# Nanobody substitutions against UPF0235 protein HKL88_03175

The target was UPF0235 protein HKL88_03175 from a Bacteroidia bacterium.

Target sequence: MLVIFVKVKPGASHNELHVESPNMLSVKIKAKPVDGQANRYLVDYLAEKLNISRSKITIQKGASSRMKRIALGMVQSEWDEILKKISA

Starting nanobody (VHH), numbered sequentially along the chain: QVQLQESGGGLVQAGGSLRLSCAASGNSISDSFSGWYRQAPGKEREFVAGIWGEDETFYADSVKGRFTISRDNAKNTVYLQMNSLKPEDTAVYYCAVEDDPLSSSDEYKEYWGQGTQVTVSS

All structures were predicted, and each reported effect rests on a computed assessment of the interface rather than on measurement.

## 1. F33L

The first mutant placed leucine at CDR1 position F33, where the phenylalanine had packed against target residues K7, M24 and M67. It scored below the starting design, which remained the incumbent. No reliable pose emerged for the mutant. A flat ring can lie against methionines and the hydrocarbon stem of a lysine, and the smaller, branched leucine probably covered that surface less well.

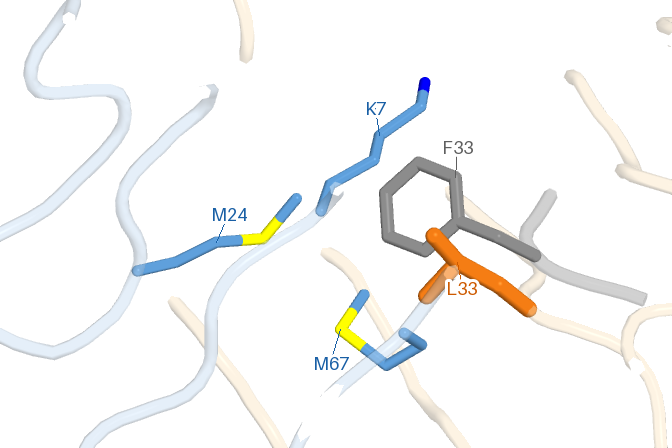
F33L with target K7, M24 and M67, showing the old side chain in gray, the new one in orange and the target residues in blue. Here and below, any dashes link polar atoms that lie close in one sampled model; the description keeps to bonds found in a majority of the models.

## 2. E98D

In CDR3, E98 had rested against target K7 and formed a salt bridge with it. E98D shortened the side chain by one methylene while preserving its charge. Computed binding went up, and the mutant became the incumbent.

D98 retained the salt bridge but not the packing. Binder E110 gained a salt bridge to the same lysine, while framework Y37 lost its hydrogen bond to it. The shorter acid may have let K7 settle where two carboxylates could reach it.

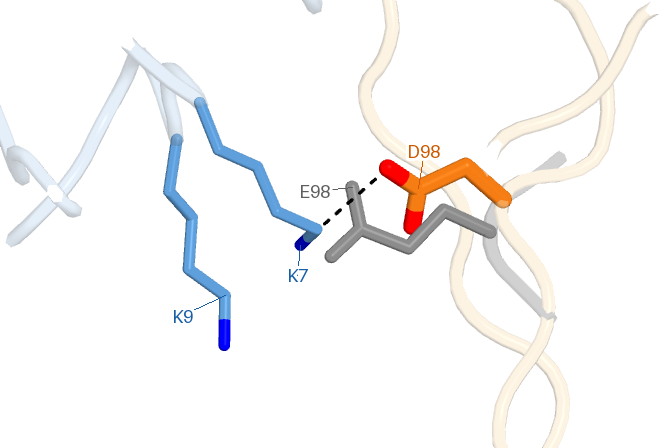
E98D with target K7 and K9.

## 3. W52Y + E107Y

This mutant introduced two tyrosines. W52 in CDR2 had packed against target F5 and M67, and E107 in CDR3 had made a backbone hydrogen bond to target R66. The pair outperformed the incumbent in silico, and both substitutions were carried forward.

Y52 kept the contacts with F5 and M67, so a single ring sufficed to reach both. Y107 only grazed R66, without the earlier hydrogen bond. These contacts offered no clear reason for the gain, and neither substitution could be credited alone.

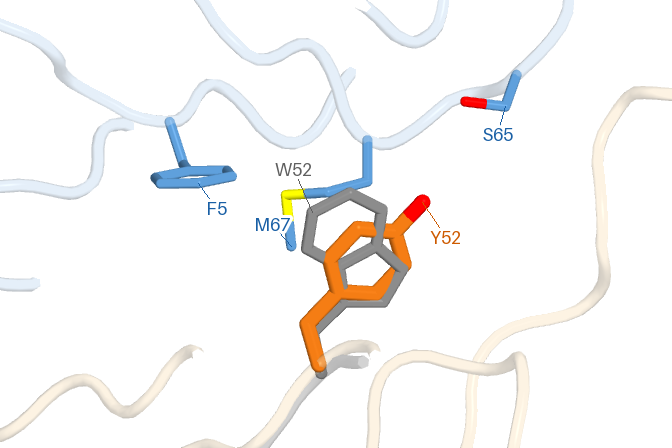
W52Y with target F5, S65 and M67.

## 4. F33Y

F33Y added a hydroxyl to the CDR1 ring that lay against target K7, M24 and M67. The calculation disfavored it, and F33 was retained. Y33 touched the same three residues, so lost contacts did not explain the result. The hydroxyl may have crowded the site or been partly buried without a hydrogen-bonding partner.

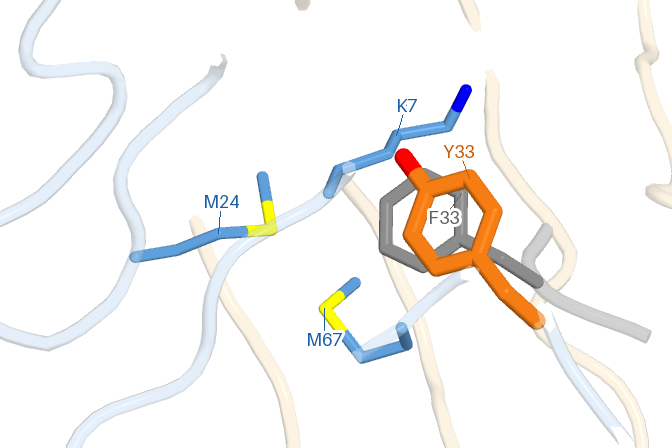
F33Y with target K7, M24 and M67.

## 5. Y59E

Y59 in CDR2 had made only glancing contact with target S21 and P22. With glutamate in its place, computed binding was essentially unchanged, and the incumbent stood. E59 brushed target E20, S21 and P22, and binder D100 gained a hydrogen bond to the backbone of target R66. The tolerance of a new charge suggested a peripheral position that was largely open to solvent.

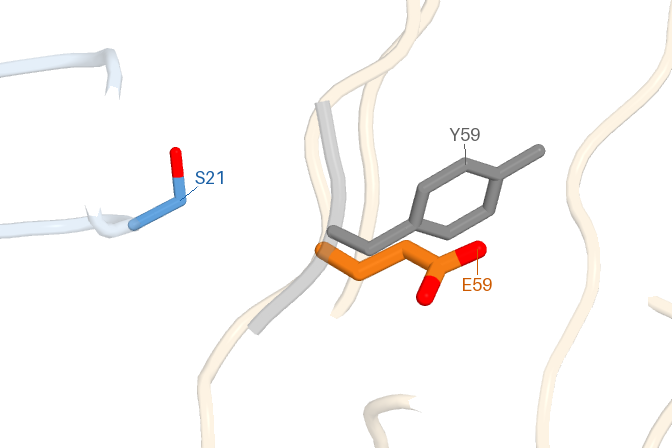
Y59E with target S21.

## 6. Y52L

Y52L exchanged the CDR2 ring that packed against target F5 and M67 for an aliphatic side chain. The mutant underperformed the incumbent in silico and was dropped. L52 still reached both target residues. Since tryptophan and tyrosine had each been accommodated here, a broad aromatic face probably suited the phenylalanine and methionine better than hydrophobicity alone.

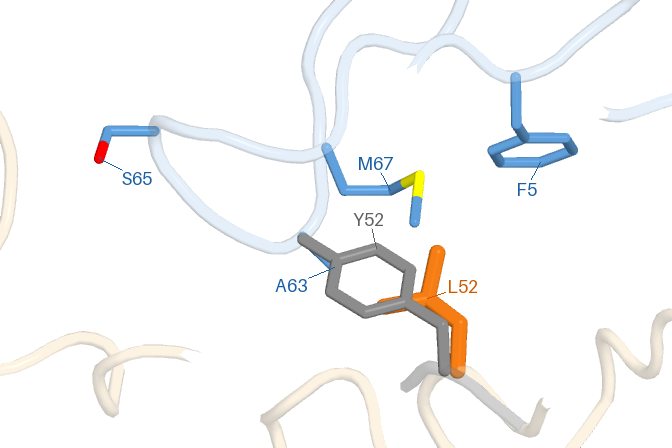
Y52L with target F5, A63, S65 and M67.

## 7. D98V + Y108A

Two CDR3 residues were replaced together: D98, the salt-bridge partner of target K7, and Y108, which had packed against target K9 and R66. Computed binding fell sharply, and the incumbent was kept.

The mutant could not be placed on the target with confidence. Valine cannot pair with a lysine's charge, and alanine offers little surface to long basic side chains. Either loss, or both, could have been responsible.

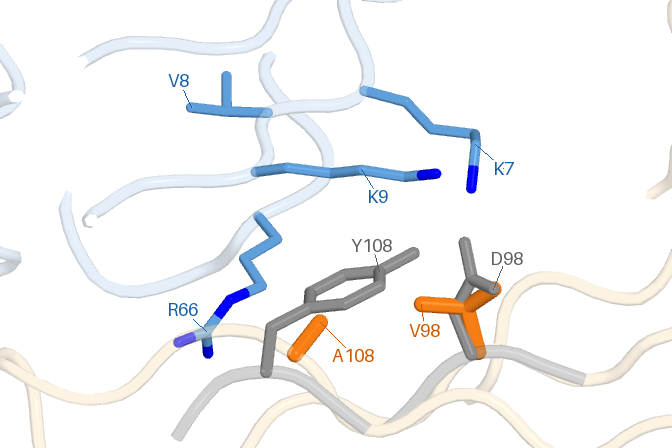
D98V + Y108A laid onto the earlier design's pose, with target K7, V8, K9 and R66.

## 8. F33L

F33L was tested again, now in a binder carrying D98, Y52 and Y107, in which F33 still contacted target K7, M24 and M67. This mutant scored far below the incumbent and was discarded. As before, no dependable pose was found. The intervening substitutions had apparently not relieved the need for a ring at this position.

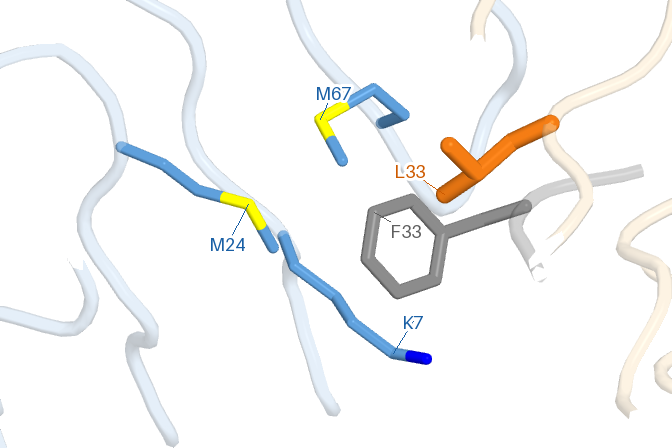
F33L with target K7, M24 and M67.

## 9. D106W

D106 in CDR3 had packed against target P33, and D106W replaced this small acid with a bulky indole. The mutant scored level with the incumbent and was not adopted.

W106 spread across target V8, P10, P33, A38, N39 and K68, and binder E110 gained a salt bridge with target R66. The wider footprint thus brought no net predicted benefit, perhaps because the fit was loose or accommodating the indole carried an offsetting cost.

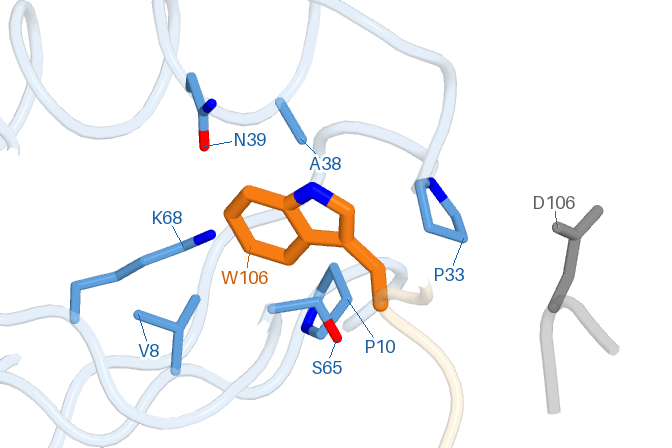
D106W with target V8, P10, P33, A38, N39, S65 and K68, the old binder laid onto the new pose.

## 10. Y59I

Y59I put a β-branched hydrophobic residue at the CDR2 position that had skimmed target S21 and P22. The calculation favored this mutant, making it the new incumbent.

I59 touched the same two residues just as lightly, and the differences lay elsewhere. Binder T57 gained a backbone hydrogen bond to target N23, and binder D100 gained hydrogen bonds to target S64 and S65, while binder Y108 lost its packing against target K9. The benefit was therefore probably indirect, possibly through a small adjustment of the CDR2 strand and of how the nanobody sat on the target.

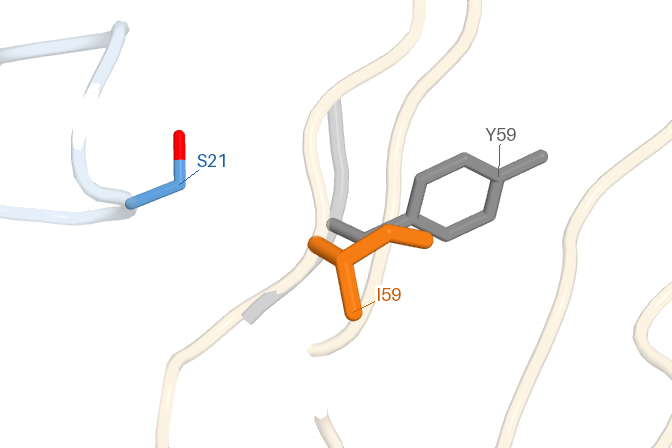
Y59I with target S21.

## 11. F58L

F58 in CDR2 had lain against target F5, N23 and M24. Substituting leucine lowered computed binding, so the incumbent was unchanged. The mutant adopted a different pose, in which L58 contacted target F5 and M67 and no longer packed against N23 or M24. The shift suggested that the phenyl ring had helped fix the nanobody's orientation.

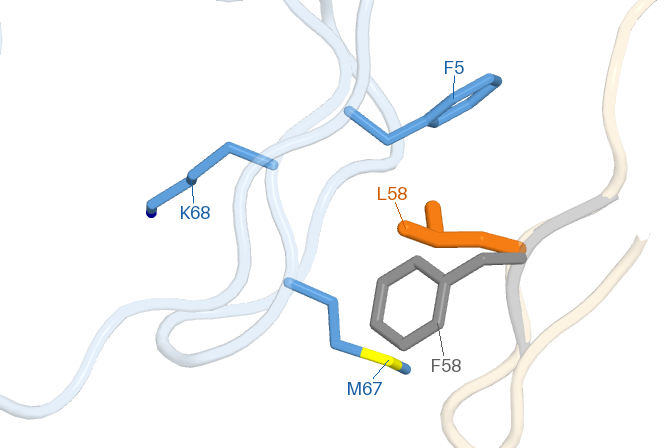
F58L with target F5, M67 and K68, the old binder laid onto the new pose.

## 12. E56V + L102D

This mutant removed an acid from CDR2 and added one to CDR3. E56 had packed against target F5, and L102 against target S64. The calculation showed no appreciable preference between mutant and incumbent, and the pair was not kept.

V56 maintained the contact with F5, whereas D102 had no persistent contact with the target. Binder Y108 regained its packing against target K9. From this mutant alone, two neutral substitutions could not be distinguished from two that cancelled.

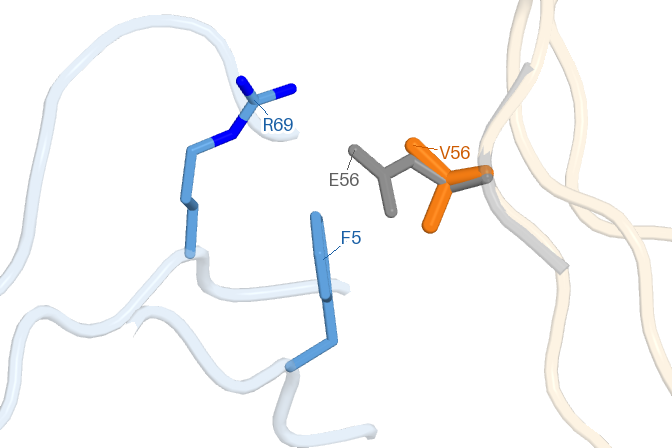
E56V with target F5 and R69.

## 13. E56V

E56V was next made alone, replacing the glutamate beside target F5 and leaving binder L102 in place. It scored above the incumbent and succeeded it.

V56 packed against F5, as the glutamate had done. A compact nonpolar side chain was probably a better neighbor for the ring than a flexible, charged one. Comparison with the preceding mutant implied that L102D had offset this gain, plausibly by giving up the contact with target S64.

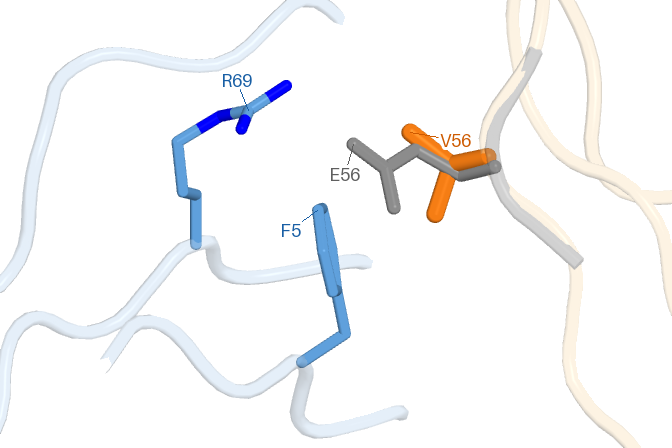
E56V with target F5 and R69.

## 14. F33T + Y52F

F33T removed the CDR1 ring that contacted target K7, M24 and M67. Y52F removed the hydroxyl from a CDR2 residue that packed against target F5 and M67 and, in this incumbent, also hydrogen-bonded to the backbone of target S64. The double mutant was strongly disfavored by the calculation and was set aside.

Its binding mode could not be predicted reliably. The earlier results at position 33 made the threonine a plausible cause, but Y52F may also have cost the hydrogen bond, and the two effects were not separated.

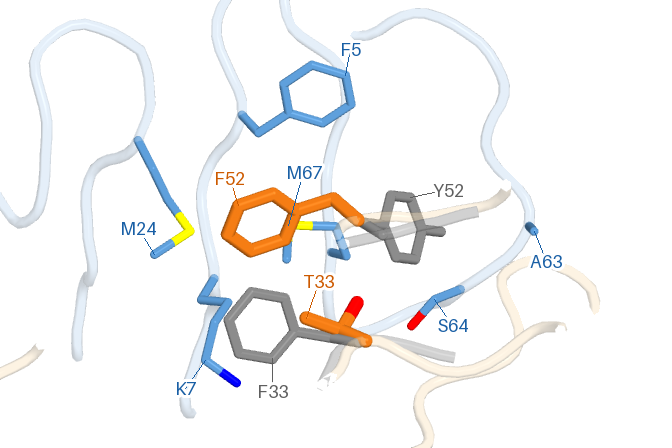
F33T + Y52F laid onto the earlier design's pose, with target F5, K7, M24, A63, S64 and M67.

## 15. F58L

F58L was repeated in the binder carrying V56, where F58 still packed against target F5, N23 and M24. It underperformed the incumbent in silico by a wide margin, and phenylalanine was kept. This time no credible pose was obtained. Both results were consistent with leucine being unable to replace the ring as an anchor on this patch.

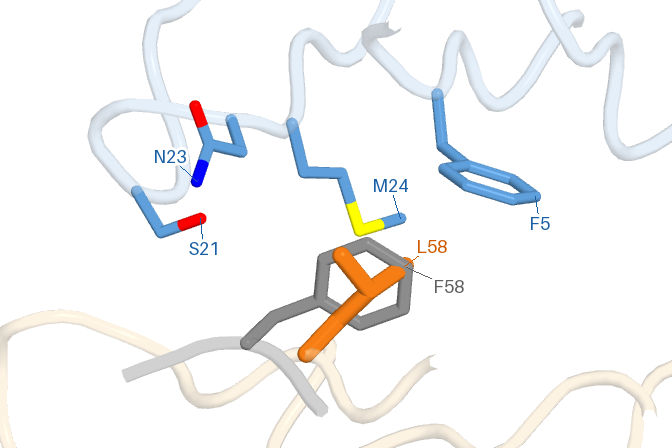
F58L with target F5, S21, N23 and M24.

## 16. I59T

I59T placed a polar residue of similar shape at the CDR2 position that lightly touched target S21 and P22. Computed binding stayed about the same, and I59 remained. T59 made the same marginal contacts. Isoleucine and threonine are both β-branched, unlike tyrosine and glutamate, so backbone preference may have mattered more here than polarity, although the contacts did not establish this.

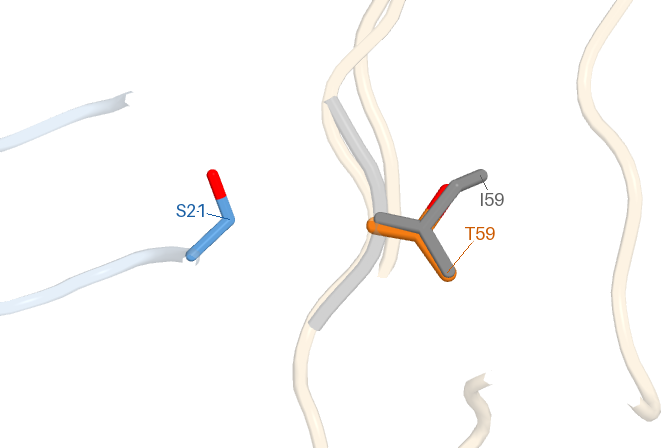
I59T with target S21.

## Final design and target preferences

The best design was the mutant from section 13, which differed from the start by W52Y + E56V + Y59I + E98D + E107Y. It scored far above the starting nanobody, and its interface was predicted with confidence.

Final sequence: QVQLQESGGGLVQAGGSLRLSCAASGNSISDSFSGWYRQAPGKEREFVAGIYGEDVTFIADSVKGRFTISRDNAKNTVYLQMNSLKPEDTAVYYCAVDDDPLSSSDYYKEYWGQGTQVTVSS

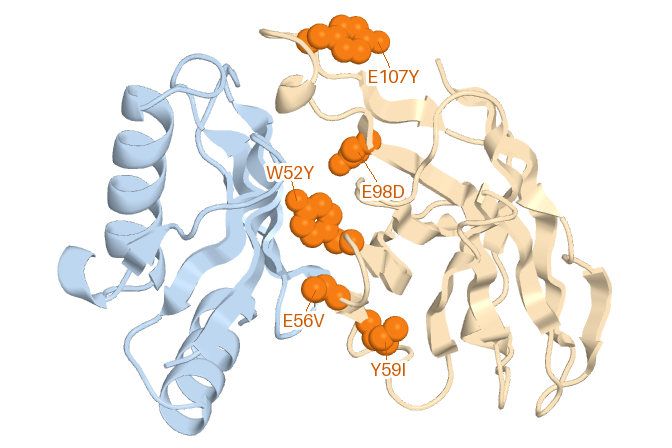
The whole final complex, with the target in pale blue, the binder in pale orange and the side chains that differ from the start as orange spheres.

The predictions favored aromatic coverage of the strand surface formed by target F5, M24, M67 and the stem of K7. Binder F33, Y52 and F58 carried this core, with Y52 also hydrogen-bonding to the backbone of target S64. A small nonpolar residue was preferred at binder position 56, beside target F5, and a short acid at position 98, paired with target K7.

Around the core, framework F47 packed against target E20 and M24, and framework D61 against target P22, while binder T57 made a backbone hydrogen bond to target N23. In CDR3, D100 and L102 engaged target S64, and Y108 lay against target R66. Binder position 59 did best with isoleucine or threonine despite its slight contact.

The calculations argued against leucine at binder positions 33, 52 and 58, tyrosine at 33 and, by inference, aspartate at 102. The pairs D98V + Y108A and F33T + Y52F were strongly disfavored, and tryptophan at 106 added contact without improving predicted binding.